Interviewer: The target is rice autophagy-related protein 8D. Where does this antibody Fv sit on it? Here are the sequences.

Target: MKPRPFKEEFTLEERAKESAAMIASYPDRIPVIVEKFSRSNLPEMEKRKYLVPCNMPVGQFIFILRSRLHLSPGTALFVFVNNTLPQTAQLMGSVYESYKDEGDGFLYLCYSSEKTFG

Starting antibody: VH: QVQLVQSGAEVKKPGASVKVSCKGSGYNFIFYFIHWVRQAPGQRLEWIGEITPFGPYIKYNQKFKGRVTLTVDISASTAYMELSSLRSEDTAVYYCARQSYIDPELPFDIWGQGTLVTVSS VL: DVVMTQSPLSLPVTPGEPASISCRSSQSLVDEPGFIDLNWYLQKPGQSPQLLIYGVSNRFSGVPDRFSGSGSGTDFTLKISRVEAEDVGVYYCMQVLQGTFTFGQGTKVEIK

Folding the sequences together gives this model.
Amino acid sequence: MKPRPFKEEFTLEERAKESAAMIASYPDRIPVIVEKFSRSNLPEMEKRKYLVPCNMPVGQFIFILRSRLHLSPGTALFVFVNNTLPQTAQLMGSVYESYKDEGDGFLYLCYSSEKTFG
Amino acid sequence: QVQLVQSGAEVKKPGASVKVSCKGSGYNFIFYFIHWVRQAPGQRLEWIGEITPFGPYIKYNQKFKGRVTLTVDISASTAYMELSSLRSEDTAVYYCARQSYIDPELPFDIWGQGTLVTVSS
Amino acid sequence: DVVMTQSPLSLPVTPGEPASISCRSSQSLVDEPGFIDLNWYLQKPGQSPQLLIYGVSNRFSGVPDRFSGSGSGTDFTLKISRVEAEDVGVYYCMQVLQGTFTFGQGTKVEIK
């Protein structure tokens, strides 16, 4: 069973209230939604909501996602924000400020086994 | 079983340092923050700081900044708290606790058994 | 700085009777309903704290339904509908606001 996209399951008001509360409690962390690209054969994540330290490099967060997905070392994992691949040395806080959803305050990441949509 | 197991009780002189270990088992260590909390006799629980096992994130309670150092050995699934320049008021039970990245609503869900540190002249 | 104040500090109870513990924050927590990081722990004699209630009213896994939490703004309550012998210990509220983790002073519940 594929879970519904986070934006389809919850209203804008619900999402905005949740991200604001998370940031009020944890201002040094960022609220992140991680979802599988629909055409990818990678496993679905059971839970998709994260509260990530703003100074964590993207590459370290990707390693956490690999470990959570139980991926073998040879399995490709690509993590996209807004159809682009962030640099692994970039900080998650920097990615958040550049790409957060201005309406609901979450950063949306998408993961795939392939580097492109086509 | 999911657990955090801490090192044994310590007796120290004022001005010394102590290093307490906290070993996680039964779960994936890198999915959780490790927090440190202490309880002096007759006092409330007091948060010391937090560290990610994987990544550069460390945050200290300002009260302890300059005297506390948090570290992690990922290969051993073990976190460490070192407190220097010990004073008699540092006598307390020191706890580690974990907090999930995955359930951001959850606070500390699993605690270590505690480590008594006694500072006496 | 946020200060969490519990009352009573000592609560002798008769088994089978209800108990109620109050926790008050010196600052109003997040204004949004249902998104308050206010939590309750029990420290049984000789043990480390264990999570009971998170987010004001949500029971942690394995916590009996005789425990319930409620409250808003600055005032929060933990209730035990029927106290049992294994419920003795010290109860703490804890909140997270602006990256700060703050505990109340504790309420010792004991059988009388």

Designer: In the model, heavy-chain loops cover the target's strand from K49 to P53 and its helix from Q60 to R68, while light-chain loops meet the helix from K17 to S25. Numbering runs sequentially along each chain. All structures and effects on binding described here come from computation rather than experiment. Each mutant is compared with the reference, the best design so far.

Interviewer: What does F to Y at heavy-chain position 33 do?

Designer: It is predicted to be tolerated, and the reference stays. Either ring rests against target R29 and P53. Tyrosine adds a hydrogen bond to the backbone of target L51, but heavy-chain Y101 loses its own bond there, so the effects may cancel.

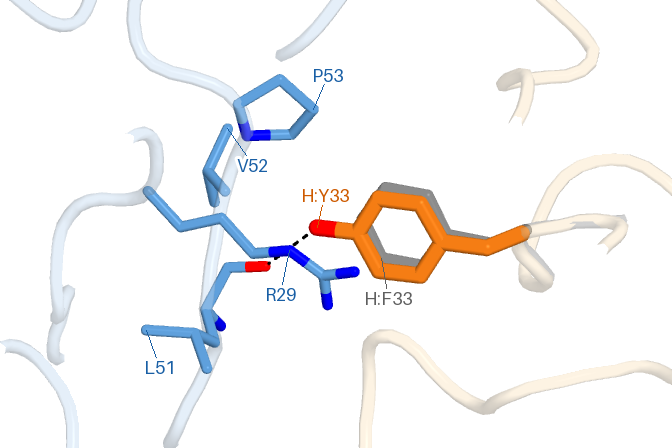
Heavy-chain F to Y at position 33, with the old side chain gray, the new one orange, and target R29, L51 and P53 blue. In every panel, a dashed line is a polar contact in that particular model; a bond that most other predictions lack is treated as absent in the text.

Interviewer: How about heavy-chain I to Y at position 102 and E to P at 105, with light-chain E to F at 32?

Designer: Predicted binding is essentially unchanged, so none is kept. Tyrosine touches target K47, Y50 and R68, as isoleucine does. Proline removes a negative charge near target E18 and meets L51, while phenylalanine extends a contact with target K17 to E14 and E18. However, heavy-chain D103 loses its salt bridge to target K47 and approaches E18, possibly offsetting these additions.

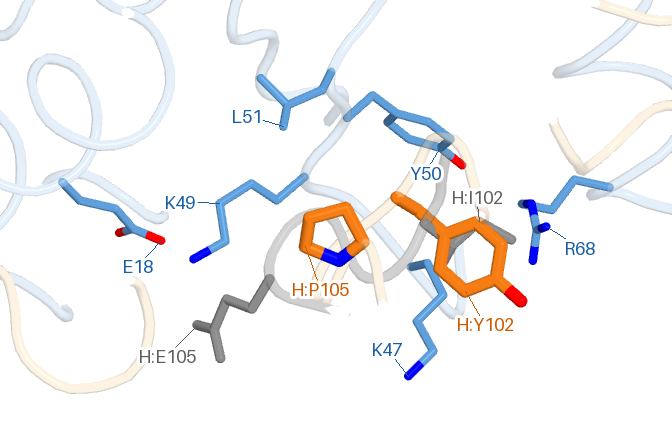
Heavy-chain I to Y at 102 and E to P at 105, with target E18, K47, Y50, L51 and R68.

Interviewer: And F to D at heavy-chain position 54?

Designer: That is a large predicted loss. Phenylalanine lies against target Q60 and F63, whereas with aspartate the antibody cannot be placed reliably. A small charged group probably suits this partly hydrophobic patch poorly.

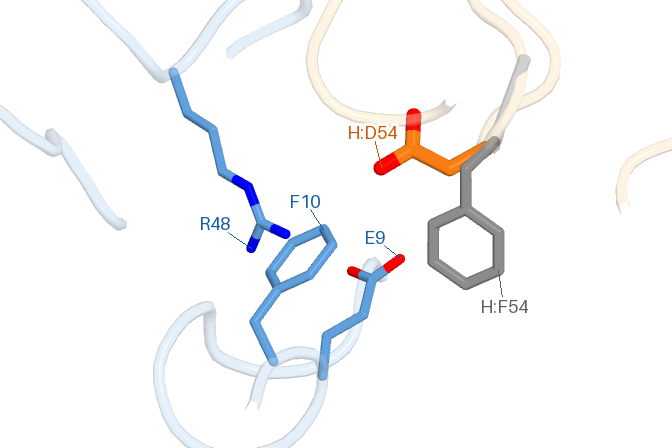
Heavy-chain F to D at 54, with the old binder overlaid on the new pose and target E9, F10 and R48 drawn.

Interviewer: What about heavy-chain Y to A at position 101 with light-chain V to T at 96?

Designer: The mutant ranks far lower, and its pose is uncertain. In the reference, the tyrosine pairs its backbone with target L51 and contacts P53, M56 and I64, while the valine sits against target S25 and Y26. Losing nonpolar surface plausibly hurts, but neither swap can be blamed alone.

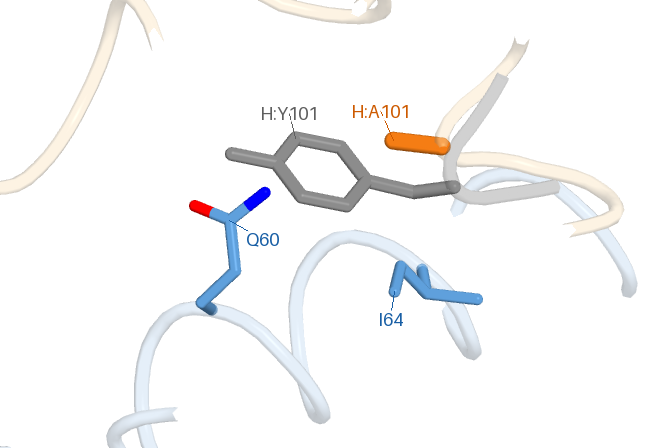
Heavy-chain Y to A at 101, with the old binder overlaid on the new pose and target Q60 and I64 drawn.

Interviewer: Suppose heavy-chain Y to F at position 101 comes with light-chain E to I at 32 and V to L at 96.

Designer: Predicted binding is sharply reduced. Phenylalanine keeps target L51 and I64 but gives up P53 and M56. Isoleucine retains target K17 and adds A21. Leucine still touches target S25 and Y26, but lacks valine's backbone hydrogen bond to S25, perhaps because its bulk shifts the loop. The individual effects remain unresolved.

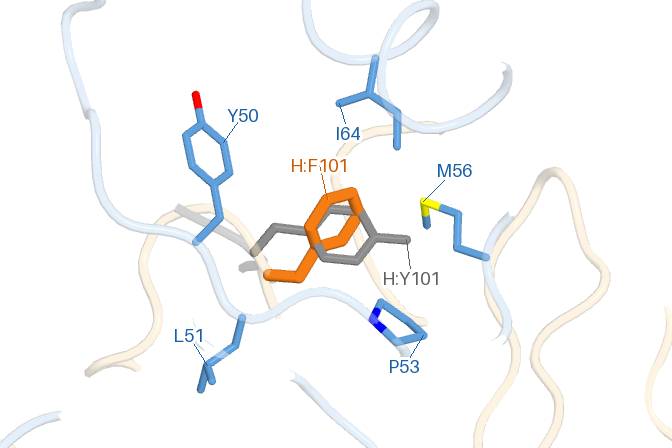
Heavy-chain Y to F at 101, with target L51, P53, M56 and I64.

Interviewer: What happens with E to N at heavy-chain position 105?

Designer: It ranks about level and is not kept. Asparagine removes the like charge beside target E18 and only grazes E18 and K49. Heavy-chain D103 again loses its salt bridge to target K47, which may cancel any relief.

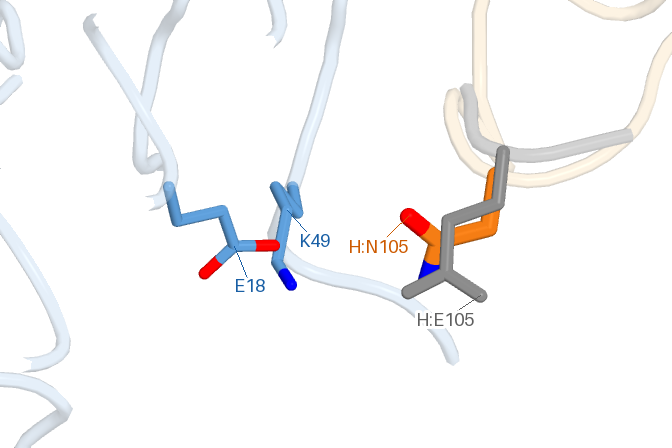
Heavy-chain E to N at 105, with target E18 and K49.

Interviewer: And K to N at heavy-chain position 59?

Designer: This swap is predicted to strengthen binding, and the mutant becomes the reference. Lysine forms a salt bridge with target D28, while asparagine has no lasting contact, so the contacts do not explain the gain.

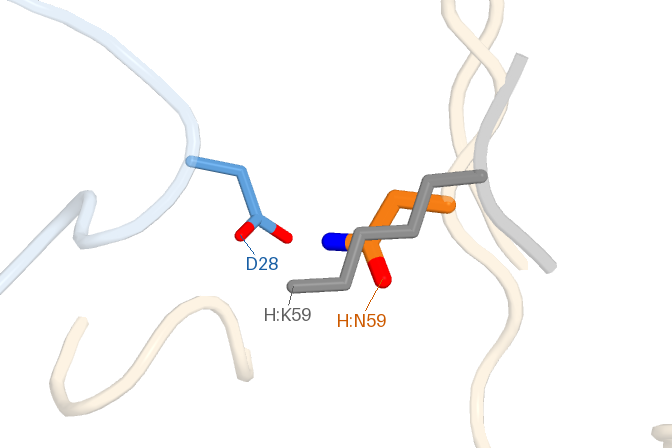
Heavy-chain K to N at 59, with target D28.

Interviewer: How about heavy-chain E to W at position 50, with light-chain V to L at 96 and F to I at 101?

Designer: The combination is predicted to be severely damaging, leaving no trustworthy pose. In the reference, the glutamate pairs with target R29, and both light-chain residues lean on target Y26. Removing that charge while reshaping the packing may be too disruptive.

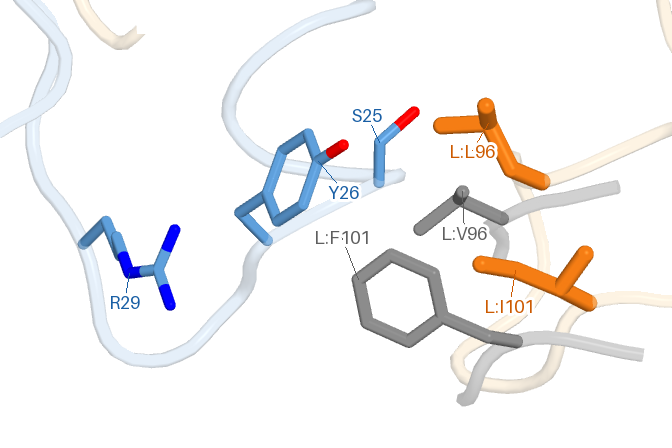
Light-chain V to L at 96 and F to I at 101, with target S25, Y26 and R29.

Interviewer: What does Q to M at light-chain position 98 do?

Designer: It ranks lower. Backbone hydrogen bonds to target A24 and S25 survive, but methionine cannot reproduce glutamine's side-chain bond to the A24 backbone. That difference alone need not be the cause.

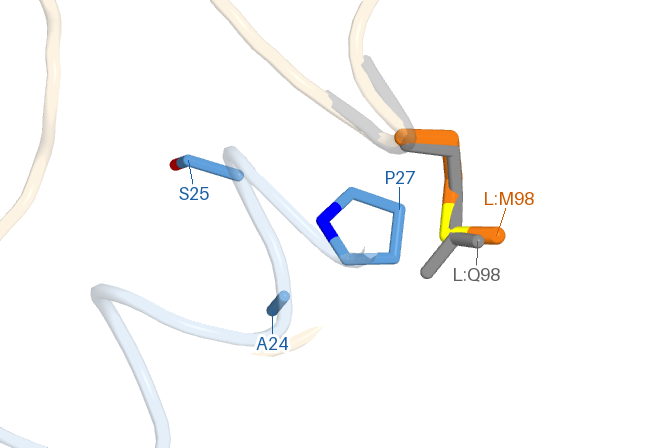
Light-chain Q to M at 98, with target A24, S25 and P27.

Interviewer: And Q to Y at the same position?

Designer: Tyrosine is predicted to be tolerated, though glutamine stays. It loses the same side-chain bond, plus the backbone bond to target S25, so these contacts do not account for methionine's result.

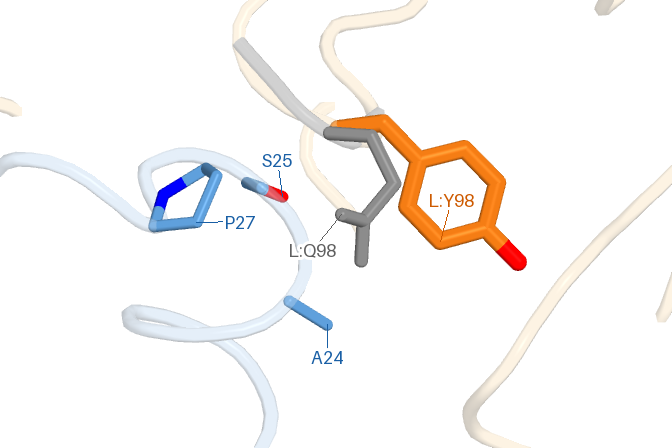
Light-chain Q to Y at 98, with target A24, S25 and P27.

Interviewer: What about heavy-chain Q to E at position 99 and Y to F at 101?

Designer: Predicted binding is about unchanged, and the reference holds. Glutamate trades hydrogen bonds to target Y26 and R29 for a salt bridge with R29. Phenylalanine keeps target L51 and I64 but loses M56. This hints that the light-chain swaps drive the earlier loss involving this phenylalanine, although glutamate could be compensating here.

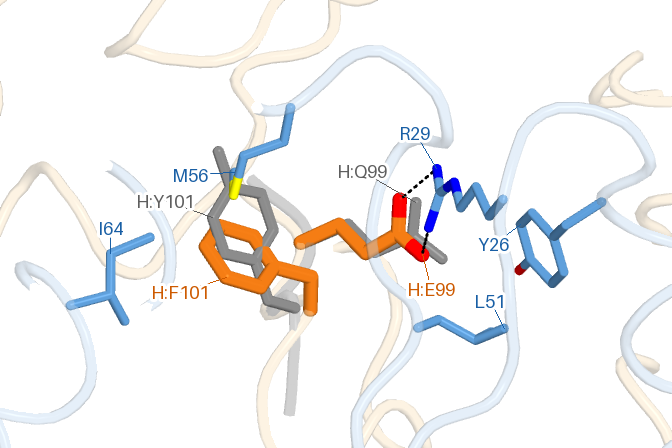
Heavy-chain Q to E at 99 and Y to F at 101, with target Y26, R29, L51, M56 and I64.

Interviewer: Now take light-chain D to I at position 31, E to S at 32 and Q to N at 98.

Designer: Together they give a predicted gain, and all are carried forward. Neither acidic residue holds a steady target contact in the reference. Isoleucine now lies against target A21 and A24, and serine hydrogen-bonds to the K17 backbone. Asparagine keeps the backbone bonds to target A24 and S25 without glutamine's side-chain bond. Covering those alanines with a nonpolar group plausibly helps, but no swap is isolated.

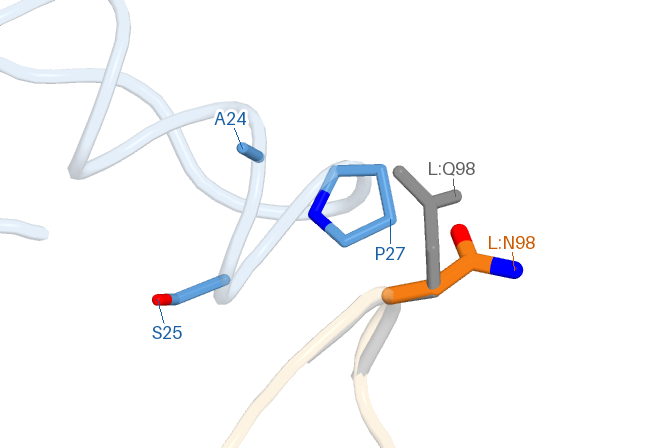
Light-chain Q to N at 98, with target A24, S25 and P27.

Interviewer: How does heavy-chain Q to E at position 99 fare with light-chain I to A at 31 and D to S at 37?

Designer: It probably ranks lower and is set aside. Glutamate keeps the hydrogen bond to target Y26 and makes a salt bridge with R29, and serine bonds to target S25 as aspartate does. Alanine only brushes the helix, so losing isoleucine's packing is a possible cause.

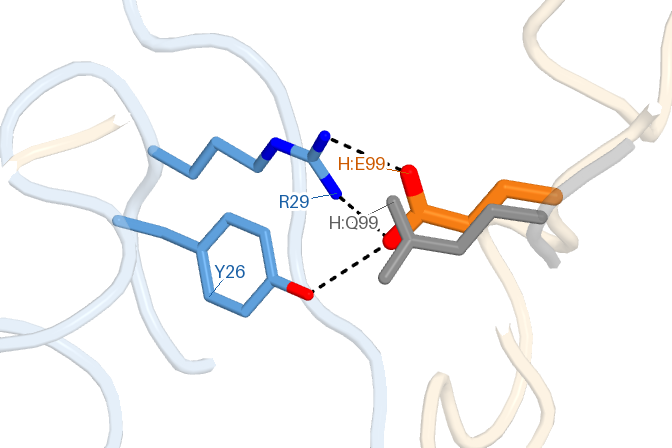
Heavy-chain Q to E at 99, with target Y26 and R29.

Interviewer: And heavy-chain N to K at position 59 with I to S at 102?

Designer: Predicted binding is slightly improved, making this the reference. Lysine restores the salt bridge to target D28. Serine still touches target K47 and Y50, and replaces packing against R68 with a hydrogen bond. A polar group may suit those basic neighbours, though the two swaps' contributions cannot be separated.

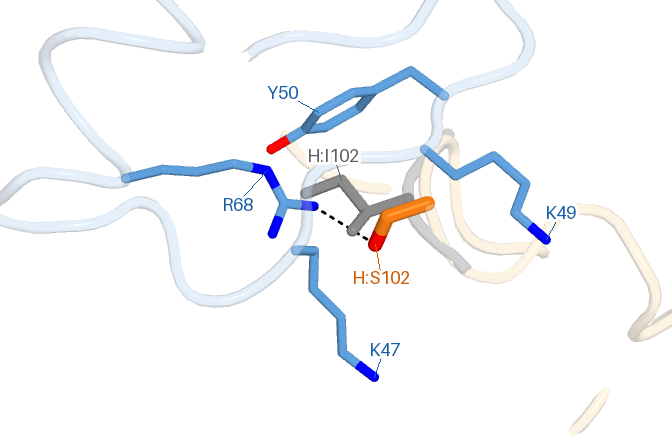
Heavy-chain I to S at 102, with target K47, Y50 and R68.

Interviewer: Which design ranks highest overall?

Designer: That one, far above the start. It carries heavy-chain S102 and light-chain I31, S32 and N98, with heavy-chain position 59 back to lysine, and its interface is confidently predicted.

Final antibody: VH: QVQLVQSGAEVKKPGASVKVSCKGSGYNFIFYFIHWVRQAPGQRLEWIGEITPFGPYIKYNQKFKGRVTLTVDISASTAYMELSSLRSEDTAVYYCARQSYSDPELPFDIWGQGTLVTVSS VL: DVVMTQSPLSLPVTPGEPASISCRSSQSLVISPGFIDLNWYLQKPGQSPQLLIYGVSNRFSGVPDRFSGSGSGTDFTLKISRVEAEDVGVYYCMQVLNGTFTFGQGTKVEIK

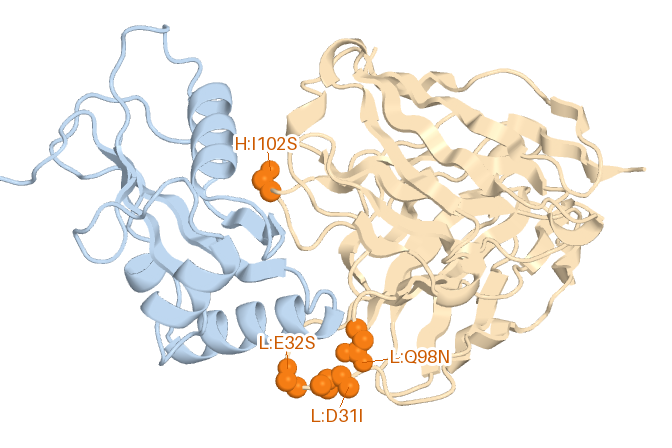
The whole final complex, with the target pale blue, the binder pale orange, and side chains that differ from the start as orange spheres.

Interviewer: So what does this target want from a binder?

Designer: The predictions favor aromatic rings at heavy-chain 54, against target F63, and at heavy-chain 101, whose backbone pairs with target L51. They favor keeping heavy-chain E50 opposite target R29, and light-chain V96 and F101 against target Y26. A nonpolar light-chain 31 near target A24 and a small polar heavy-chain 102 near target R68 also look useful. Except for heavy-chain 54, these preferences rest on combined swaps.

They argue against aspartate at heavy-chain 54 and methionine at light-chain 98. More tentatively, avoid removing the ring at heavy-chain 101 or replacing light-chain V96, since every mutant that does either shows a large predicted loss.